# A nanobody against a PadR family regulator from Acetobacter

The starting design was a nanobody modelled against a PadR family transcriptional regulator from Acetobacter, possibly a single domain of that protein. All structures here were computed, and every change in binding is a prediction rather than a measurement.

Target sequence: MAEPNLVQFRKGVLELCVLALLEHADAYGYEIANRLADAIDMGEGTIYPLMRRMQKEKVVVTYLVESPSGPPRKYYRLTEEGRQNLSRQKAAWTGFTRAVNAVLDAGQDGTS

Starting nanobody: EVQLVESGGGLVQAGGSLRLSCVASGIDISDDSLAWYRQPPGNERDWVATIDDDKAYYADSVKGRFTVSRDNAKNTLYLQMNSLEPEDTATYYCWDMDEYIWGQGTLVTVSS

The predicted pose of the binder on its target:
Amino acid sequence: MAEPNLVQFRKGVLELCVLALLEHADAYGYEIANRLADAIDMGEGTIYPLMRRMQKEKVVVTYLVESPSGPPRKYYRLTEEGRQNLSRQKAAWTGFTRAVNAVLDAGQDGTS
Amino acid sequence: EVQLVESGGGLVQAGGSLRLSCVASGIDISDDSLAWYRQPPGNERDWVATIDDDKAYYADSVKGRFTVSRDNAKNTLYLQMNSLEPEDTATYYCWDMDEYIWGQGTLVTVSS
Repeated sequence: MAEPNLVQFRKGVLELCVLALLEHADAYGYEIANRLADAIDMGEGTIYPLMRRMQKEKVVVTYLVESPSGPPRKYYRLTEEGRQNLSRQKAAWTGFTRAVNAVLDAGQDGTS
Repeated sequence: EVQLVESGGGLVQAGGSLRLSCVASGIDISDDSLAWYRQPPGNERDWVATIDDDKAYYADSVKGRFTVSRDNAKNTLYLQMNSLEPEDTATYYCWDMDEYIWGQGTLVTVSS
């Protein structure tokens, strides 16, 4: 783990990212894990436990979809509670990042 | 500790029946999607059946002969195998799709 602070930042936004992906369309677990690995460099070992927790918290539901030649796939769908959760987390993220950036800019600039 | 333990395998004549059990401990499987897979000698694991709530899905090769079910009070997944054929010889594994865990397997041998 070359950058421990970066790992902590990524973990803090992971649920928000999953919720945002599901706002657009239902998705199955491997697809979600791949997109998050590509976008924010998080390992699969973190994604599946998160999805389980989100299901237990009822911010997502799951359903199986038949496959023509193999096992059914488990899809995740955002619930109404999940959509409200996403809205709150987006607002919190926007406020948080604005505040952090203001502090960082004041510190770096030193003249303002 | 979370575990899945299969049992009920053995030697049976073609045309016979067996019932496999998969007992879960450390988790409640009532809300989980569960599956049976099998690995024939020298081959890859093949999907056999999946159960989610009251819905069951089967591979074409076992449809009409195998029945997947569960008893949530006993935290147990079952596979009833009827009209067994030598091609059903395999190690059978249960899999929890939500916890992403496998059992250790139980060997089924069908003699001609």

Residues are numbered sequentially along each chain, without an antibody numbering scheme. The nanobody spanned a helical face of the target and the neighbouring strands and loop. Its D32 in CDR1 and E99 in CDR3 formed salt bridges with the target's helical R52. Its D98 lay against that arginine and paired with the target's strand residue K74, which also hydrogen-bonded to the binder's S33.

In CDR2, D52 rested on the target's L64, T50 on P72, and Y57 across L64, E66 and P72. The binder's framework W47 covered the target's loop at G70, P71 and P72. This design served as the first lead.

## CDR2 and the target's strands and loop

Y57F and Y100W, placed together in the current lead, left predicted binding about where it was. F57 kept the tyrosine's contacts with the target's L64, E66 and P72. In CDR3, W100 reached the target's Y48, where Y100 had made no steady contact, but this brought no evident gain. The pair was not kept.

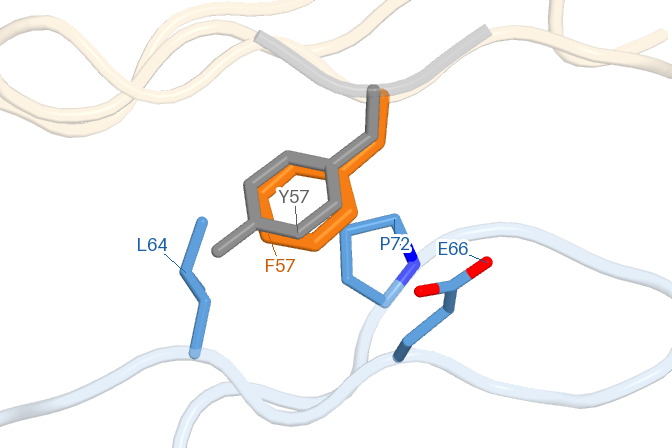
Y57F beside the target's L64, E66 and P72, with the old side chain gray, the new one orange and target residues blue. Each close-up shows one of several predicted models, with close polar atoms joined by dashes; the description keeps to bonds found in a majority of the models.

With D28N and D52P, the binder was predicted to bind far more loosely, and no reliable pose emerged. D28 in CDR1 had only grazed the target's R52, while D52 had rested on L64. Proline may have distorted CDR2, but its effect could not be separated from the loss of charge at position 28.

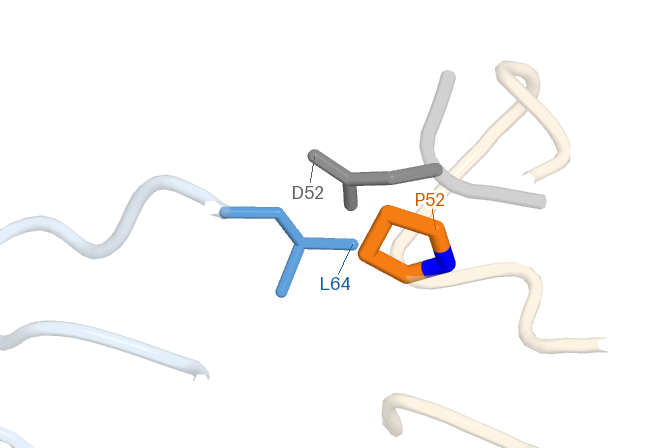
D52P beside the target's L64.

For T50K, Y57I, D98I and E99D together, the binding outlook was strongly negative, with no dependable placement on the target. The design put a long, charged side chain where T50 had met the target's P72, removed the ring at 57, and altered both CDR3 acids serving the target's R52 and K74. Any of these could have contributed.

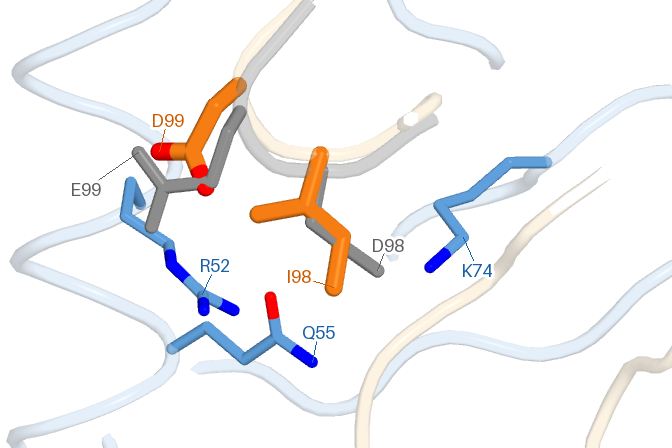
D98I and E99D, laid onto the lead's pose, near the target's R52, Q55 and K74.

Y57G alone shifted predicted binding sharply for the worse and left the pose uncertain. Glycine offered no side chain to cover the target's L64, E66 and P72, and it probably loosened the backbone as well.

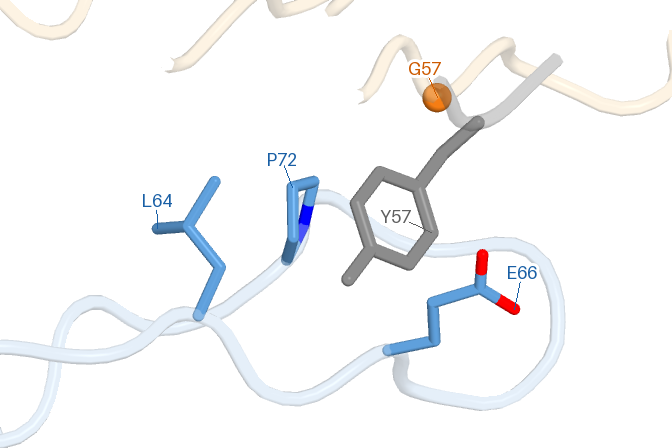
Y57G beside the target's L64, E66 and P72.

With only Y57F, the binder was expected to bind much like the current lead. The ring still lay on the target's L64, E66 and P72, suggesting that the hydroxyl mattered little in this setting.

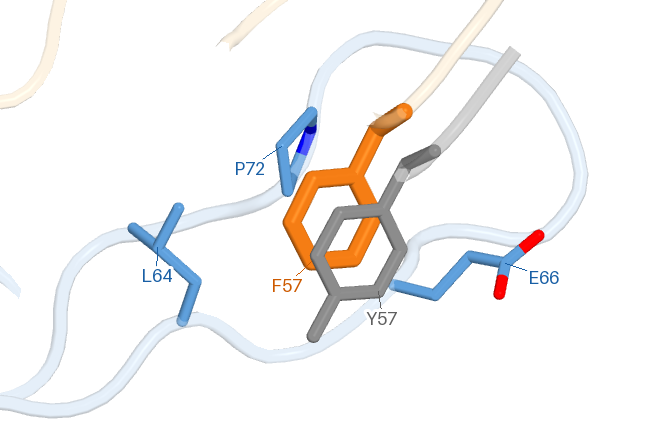
Y57F against the target's L64, E66 and P72.

The outlook for Y57L was likewise neutral. Leucine no longer reached the target's L64 but stayed against E66 and P72. Taken with the glycine and phenylalanine results, this implied that position 57 needed nonpolar bulk, though not necessarily a ring. The starting design remained the lead.

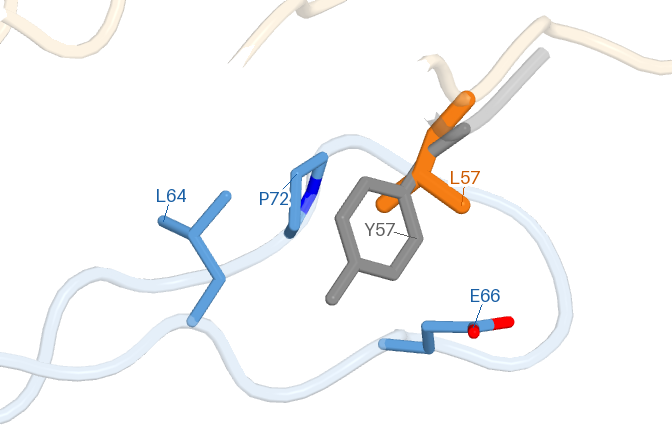
Y57L near the target's L64, E66 and P72.

## CDR3 and the helical face

S33W, M97Y, D98T and E99G, introduced together, moved predicted binding far in the unfavorable direction, and no convincing pose was found. They removed the serine's hydrogen bond to the target's K74 and the CDR3 salt bridges to K74 and R52. They also put a ring at 97, where methionine had just brushed the target's L64, P72 and K74. No single cause could be assigned.

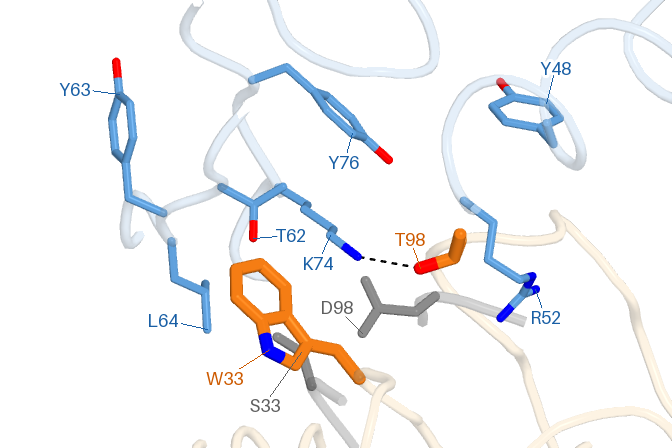
D98T and S33W among target residues including R52, L64 and K74.

With E99W, the binder was predicted to bind more tightly. The glutamate's salt bridge to the target's R52 was gone, but tryptophan still lay against that arginine and also reached P49. An indole can cover both a proline ring and the flat end of an arginine, which probably outweighed the lost ion pair, especially with other binder acids nearby. This design became the current lead.

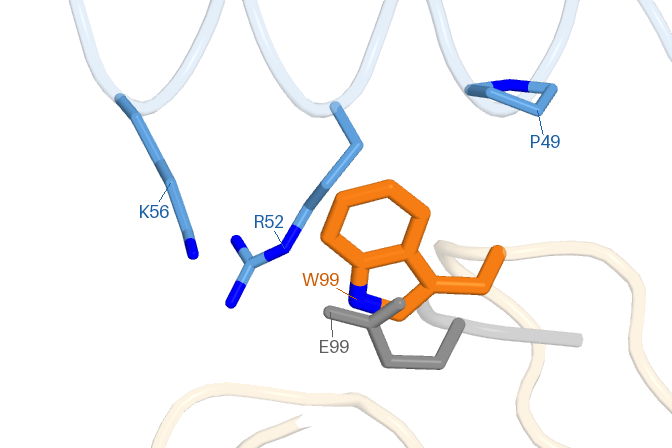
E99W beside the target's P49, R52 and K56.

On the new lead, Y57F with Y100W had a negative binding outlook. F57 preserved its contacts, but Y100 had by now settled against the target's E44 and Y48 and hydrogen-bonded to E44. W100 gave up E44 and lay against the target's Y30 and Y48. That loss may explain why a previously neutral pair now cost something, although neither substitution was isolated on this lead.

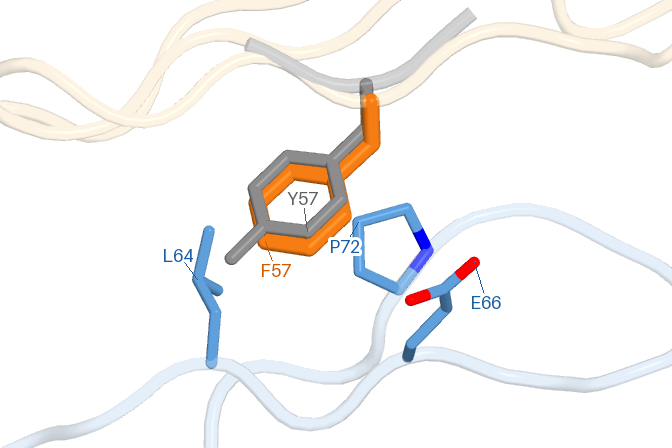
Y57F near the target's L64, E66 and P72.

D98R and Y100F together weakened predicted binding greatly, leaving no trustworthy pose. In the current lead, D98 formed salt bridges with both R52 and K74 of the target, so an arginine would have faced like charges. Phenylalanine also lacked the hydroxyl for a hydrogen bond to the target's E44. Repulsion was a plausible cause, but it was not tested separately.

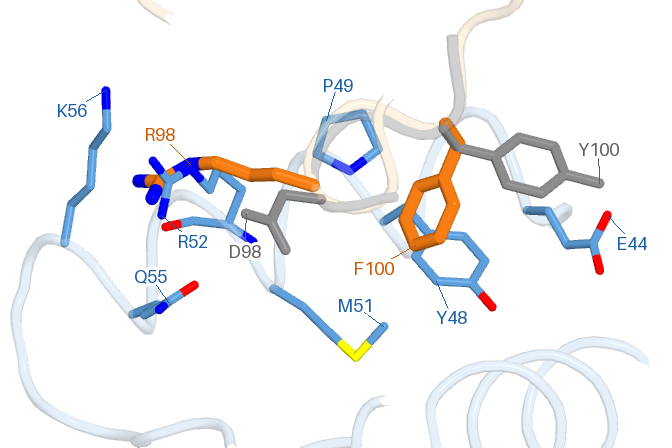
D98R and Y100F, laid onto the lead's pose, near target residues including E44, Y48 and R52.

## CDR2 where the helix meets the strands

Carrying D52Y and K55E, the binder was expected to bind more tightly. Where D52 had only rested on the target's L64, Y52 lay against L64 and K74 and hydrogen-bonded to Q55 and T62. Tyrosine seemed well suited to this spot, with a ring for the nonpolar surface and a hydroxyl for its polar edge. The binder's position 55 made no steady contact before or after, though its charge reversal may have contributed.

Elsewhere, the binder's D28 gained a backbone hydrogen bond with the target's R52, D31 paired with K56, and M97 settled on K74. The binder's D98 packed less against the target's K74, and Y100 lost its hydrogen bond to E44. Both substitutions joined E99W in the current lead.

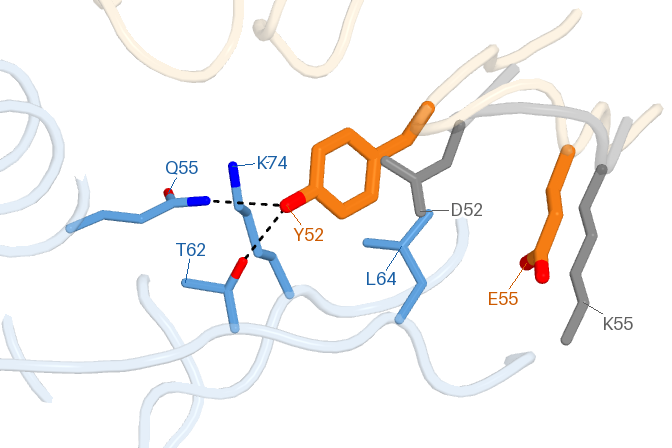
D52Y and K55E, with the target's Q55, T62, L64 and K74.

Y57F alone on this lead had a negative outlook for binding. The ring met the target's L64, E66 and P72 as before, so the contacts did not explain why a once neutral substitution was now unfavorable.

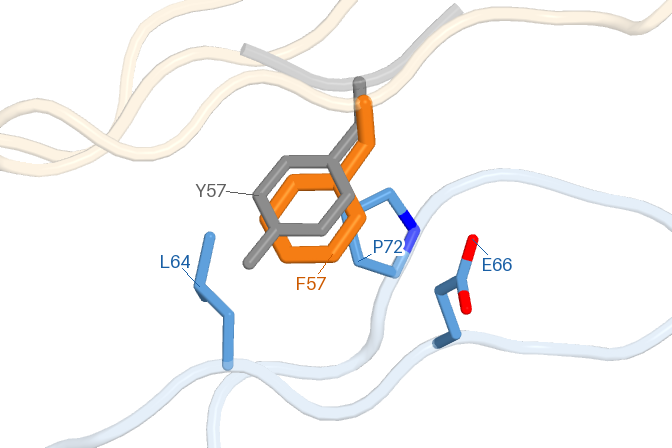
Y57F alongside the target's L64, E66 and P72.

D31N and Y57P, placed in the current lead, shifted predicted binding steeply downward, and the complex could not be modelled with confidence. Asparagine removed the charge that had paired with the target's K56. Proline took away the broad cover over the target's L64, E66 and P72 and may have strained CDR2.

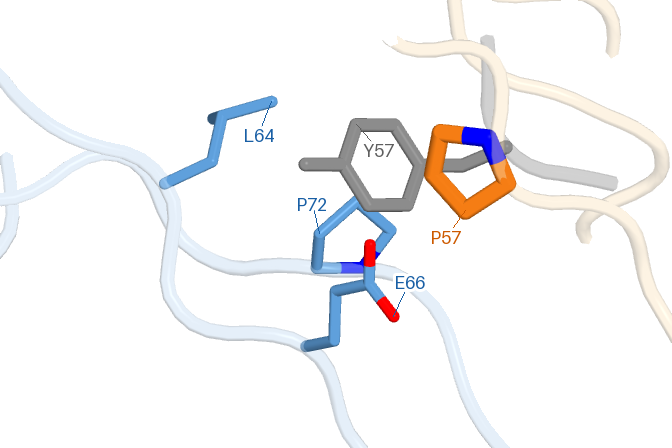
Y57P beside the target's L64, E66 and P72.

## CDR1 and CDR3 across the site

With D32S, T50D, M97A and D98E, the binder was predicted to bind far more loosely and had no well-defined pose. The design lost the salt bridge from D32 to the target's R52, set a charge against P72, and trimmed away the methionine lying on K74. Glutamate kept the charge at 98 with a longer reach, and its own effect remained unknown.

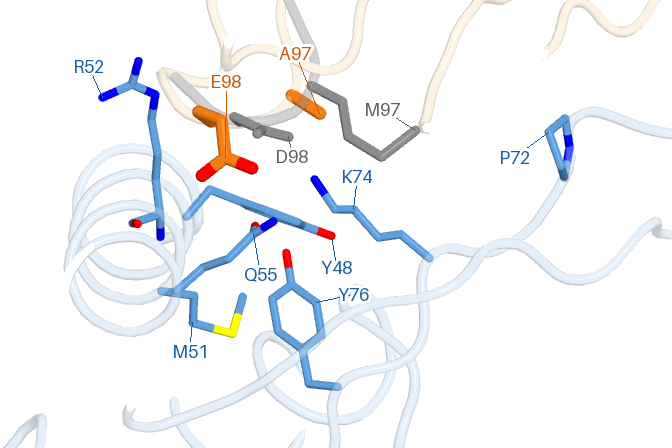
D98E and M97A, laid onto the lead's pose, near target residues including R52, P72 and K74.

The outlook for D28E, S33K, Y52S and Y57H together was strongly negative, again without a credible pose. Serine could hardly span the distance to the target's Q55 and T62 as Y52 had, and lysine at 33 brought positive charge near the target's K74. Histidine offered the target's L64 and P72 a smaller, more polar ring, while the change at 28 affected a residue engaged through a backbone hydrogen bond. Their separate effects were unresolved.

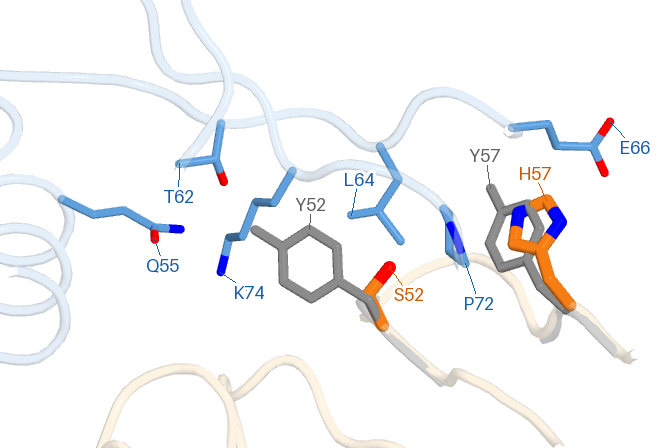
Y52S and Y57H, laid onto the lead's pose, near target residues including Q55, T62, L64 and P72.

S33W alone shifted predicted binding unfavorably. In the current lead, serine made only glancing contact with the target's L64 and K74, whereas tryptophan pressed against L64, P72, R73 and K74. The binder's M97 also reached the target's Y48, but Y52 lost its packing on L64 and K74. The indole apparently competed with Y52 for the same surface.

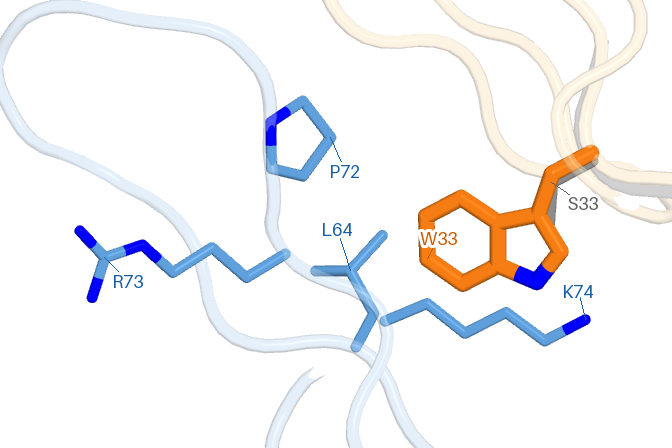
S33W beside the target's L64, P72, R73 and K74.

With Y100T, the binder was expected to bind far more loosely. Tyrosine had covered the target's E44, G45 and Y48, while threonine reached only Y48. The binder also lost the contact of W99 with the target's P49 and the salt bridge from D31 to K56. A large ring at 100 probably helped seat the binder along the helical face.

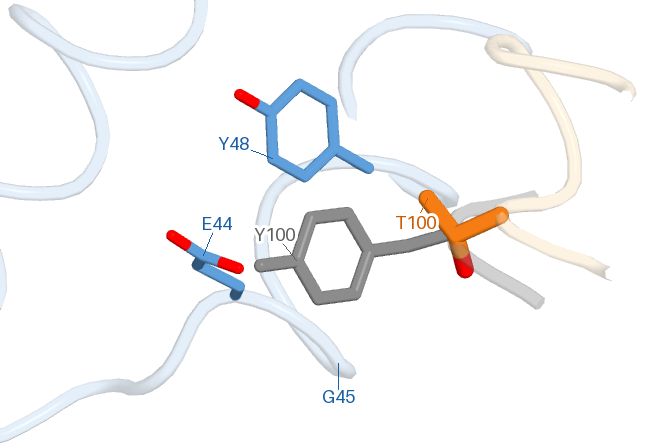
Y100T beside the target's E44, G45 and Y48.

For S33W, D53E, Y57F and Y100W together, the binding outlook was positive. This time W33 lay against the target's P71, P72 and K74 and hydrogen-bonded to the backbone of P72, leaving the binder's Y52 in place on L64 and K74. F57 and W100 kept the packing of the tyrosines they replaced, and position 53 in CDR2 remained without steady contact. The binder's M97 gained the target's Y48, while D31 lost K56 and W47 lost P72.

The different seating of W33 may have relieved the competition seen earlier, but no one substitution could be credited. S33W and Y57F had each been unfavorable alone on the same lead, so the gain appeared to depend on context. All four were kept.

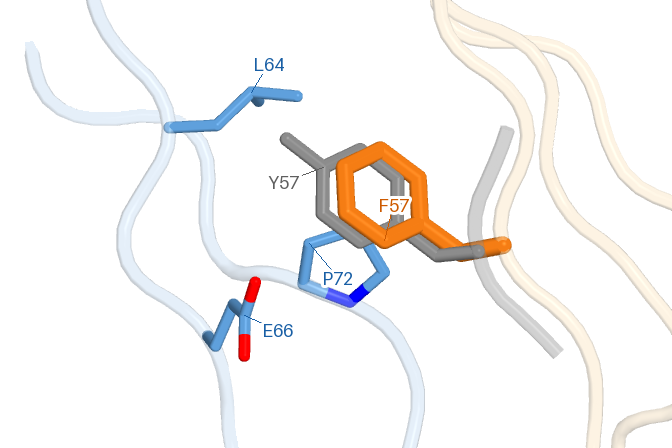
Y57F next to the target's L64, E66 and P72.

## The interface as a whole

That design was the best overall, with a confidently modelled interface and predicted binding far better than at the start. It carried S33W, D52Y, D53E, K55E, Y57F, E99W and Y100W.

Final nanobody: EVQLVESGGGLVQAGGSLRLSCVASGIDISDDWLAWYRQPPGNERDWVATIYEDEAFYADSVKGRFTVSRDNAKNTLYLQMNSLEPEDTATYYCWDMDWWIWGQGTLVTVSS

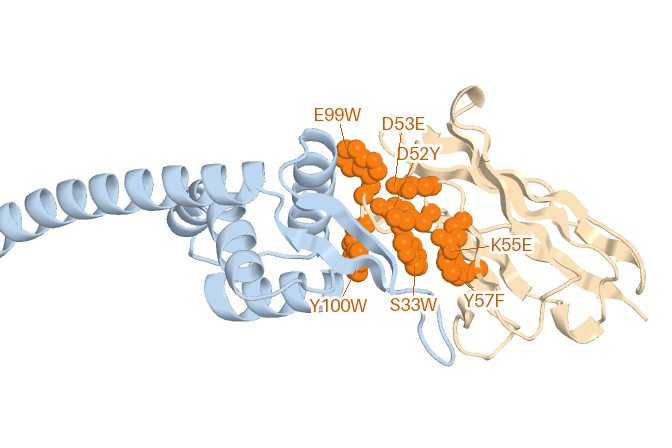
The final complex, with the target pale blue, the binder pale orange and side chains that differ from the start shown as orange spheres.

The predictions favored acids at binder positions 32 and 98, facing the target's R52 and K74, flanked by aromatic side chains. Along the helical face, they favored tryptophan at 99 over the target's P49 and R52, and a large ring at 100 over E44, G45 and Y48. Toward the strands, they favored tyrosine at 52 to reach the target's Q55 and T62, and nonpolar bulk at 57 over the L64, E66 and P72 patch. The binder's W47 and T50 held the target's loop, and M97 lay on Y48 and K74. Tryptophan at 33 was favored only in a combination where it left room for Y52.

The clearest things to avoid were glycine at binder position 57 and threonine at 100. Designs with proline in CDR2, positive charge near the target's R52 and K74, or the acid removed from 32 or 98 also fared poorly in the predictions, although those changes always came with others.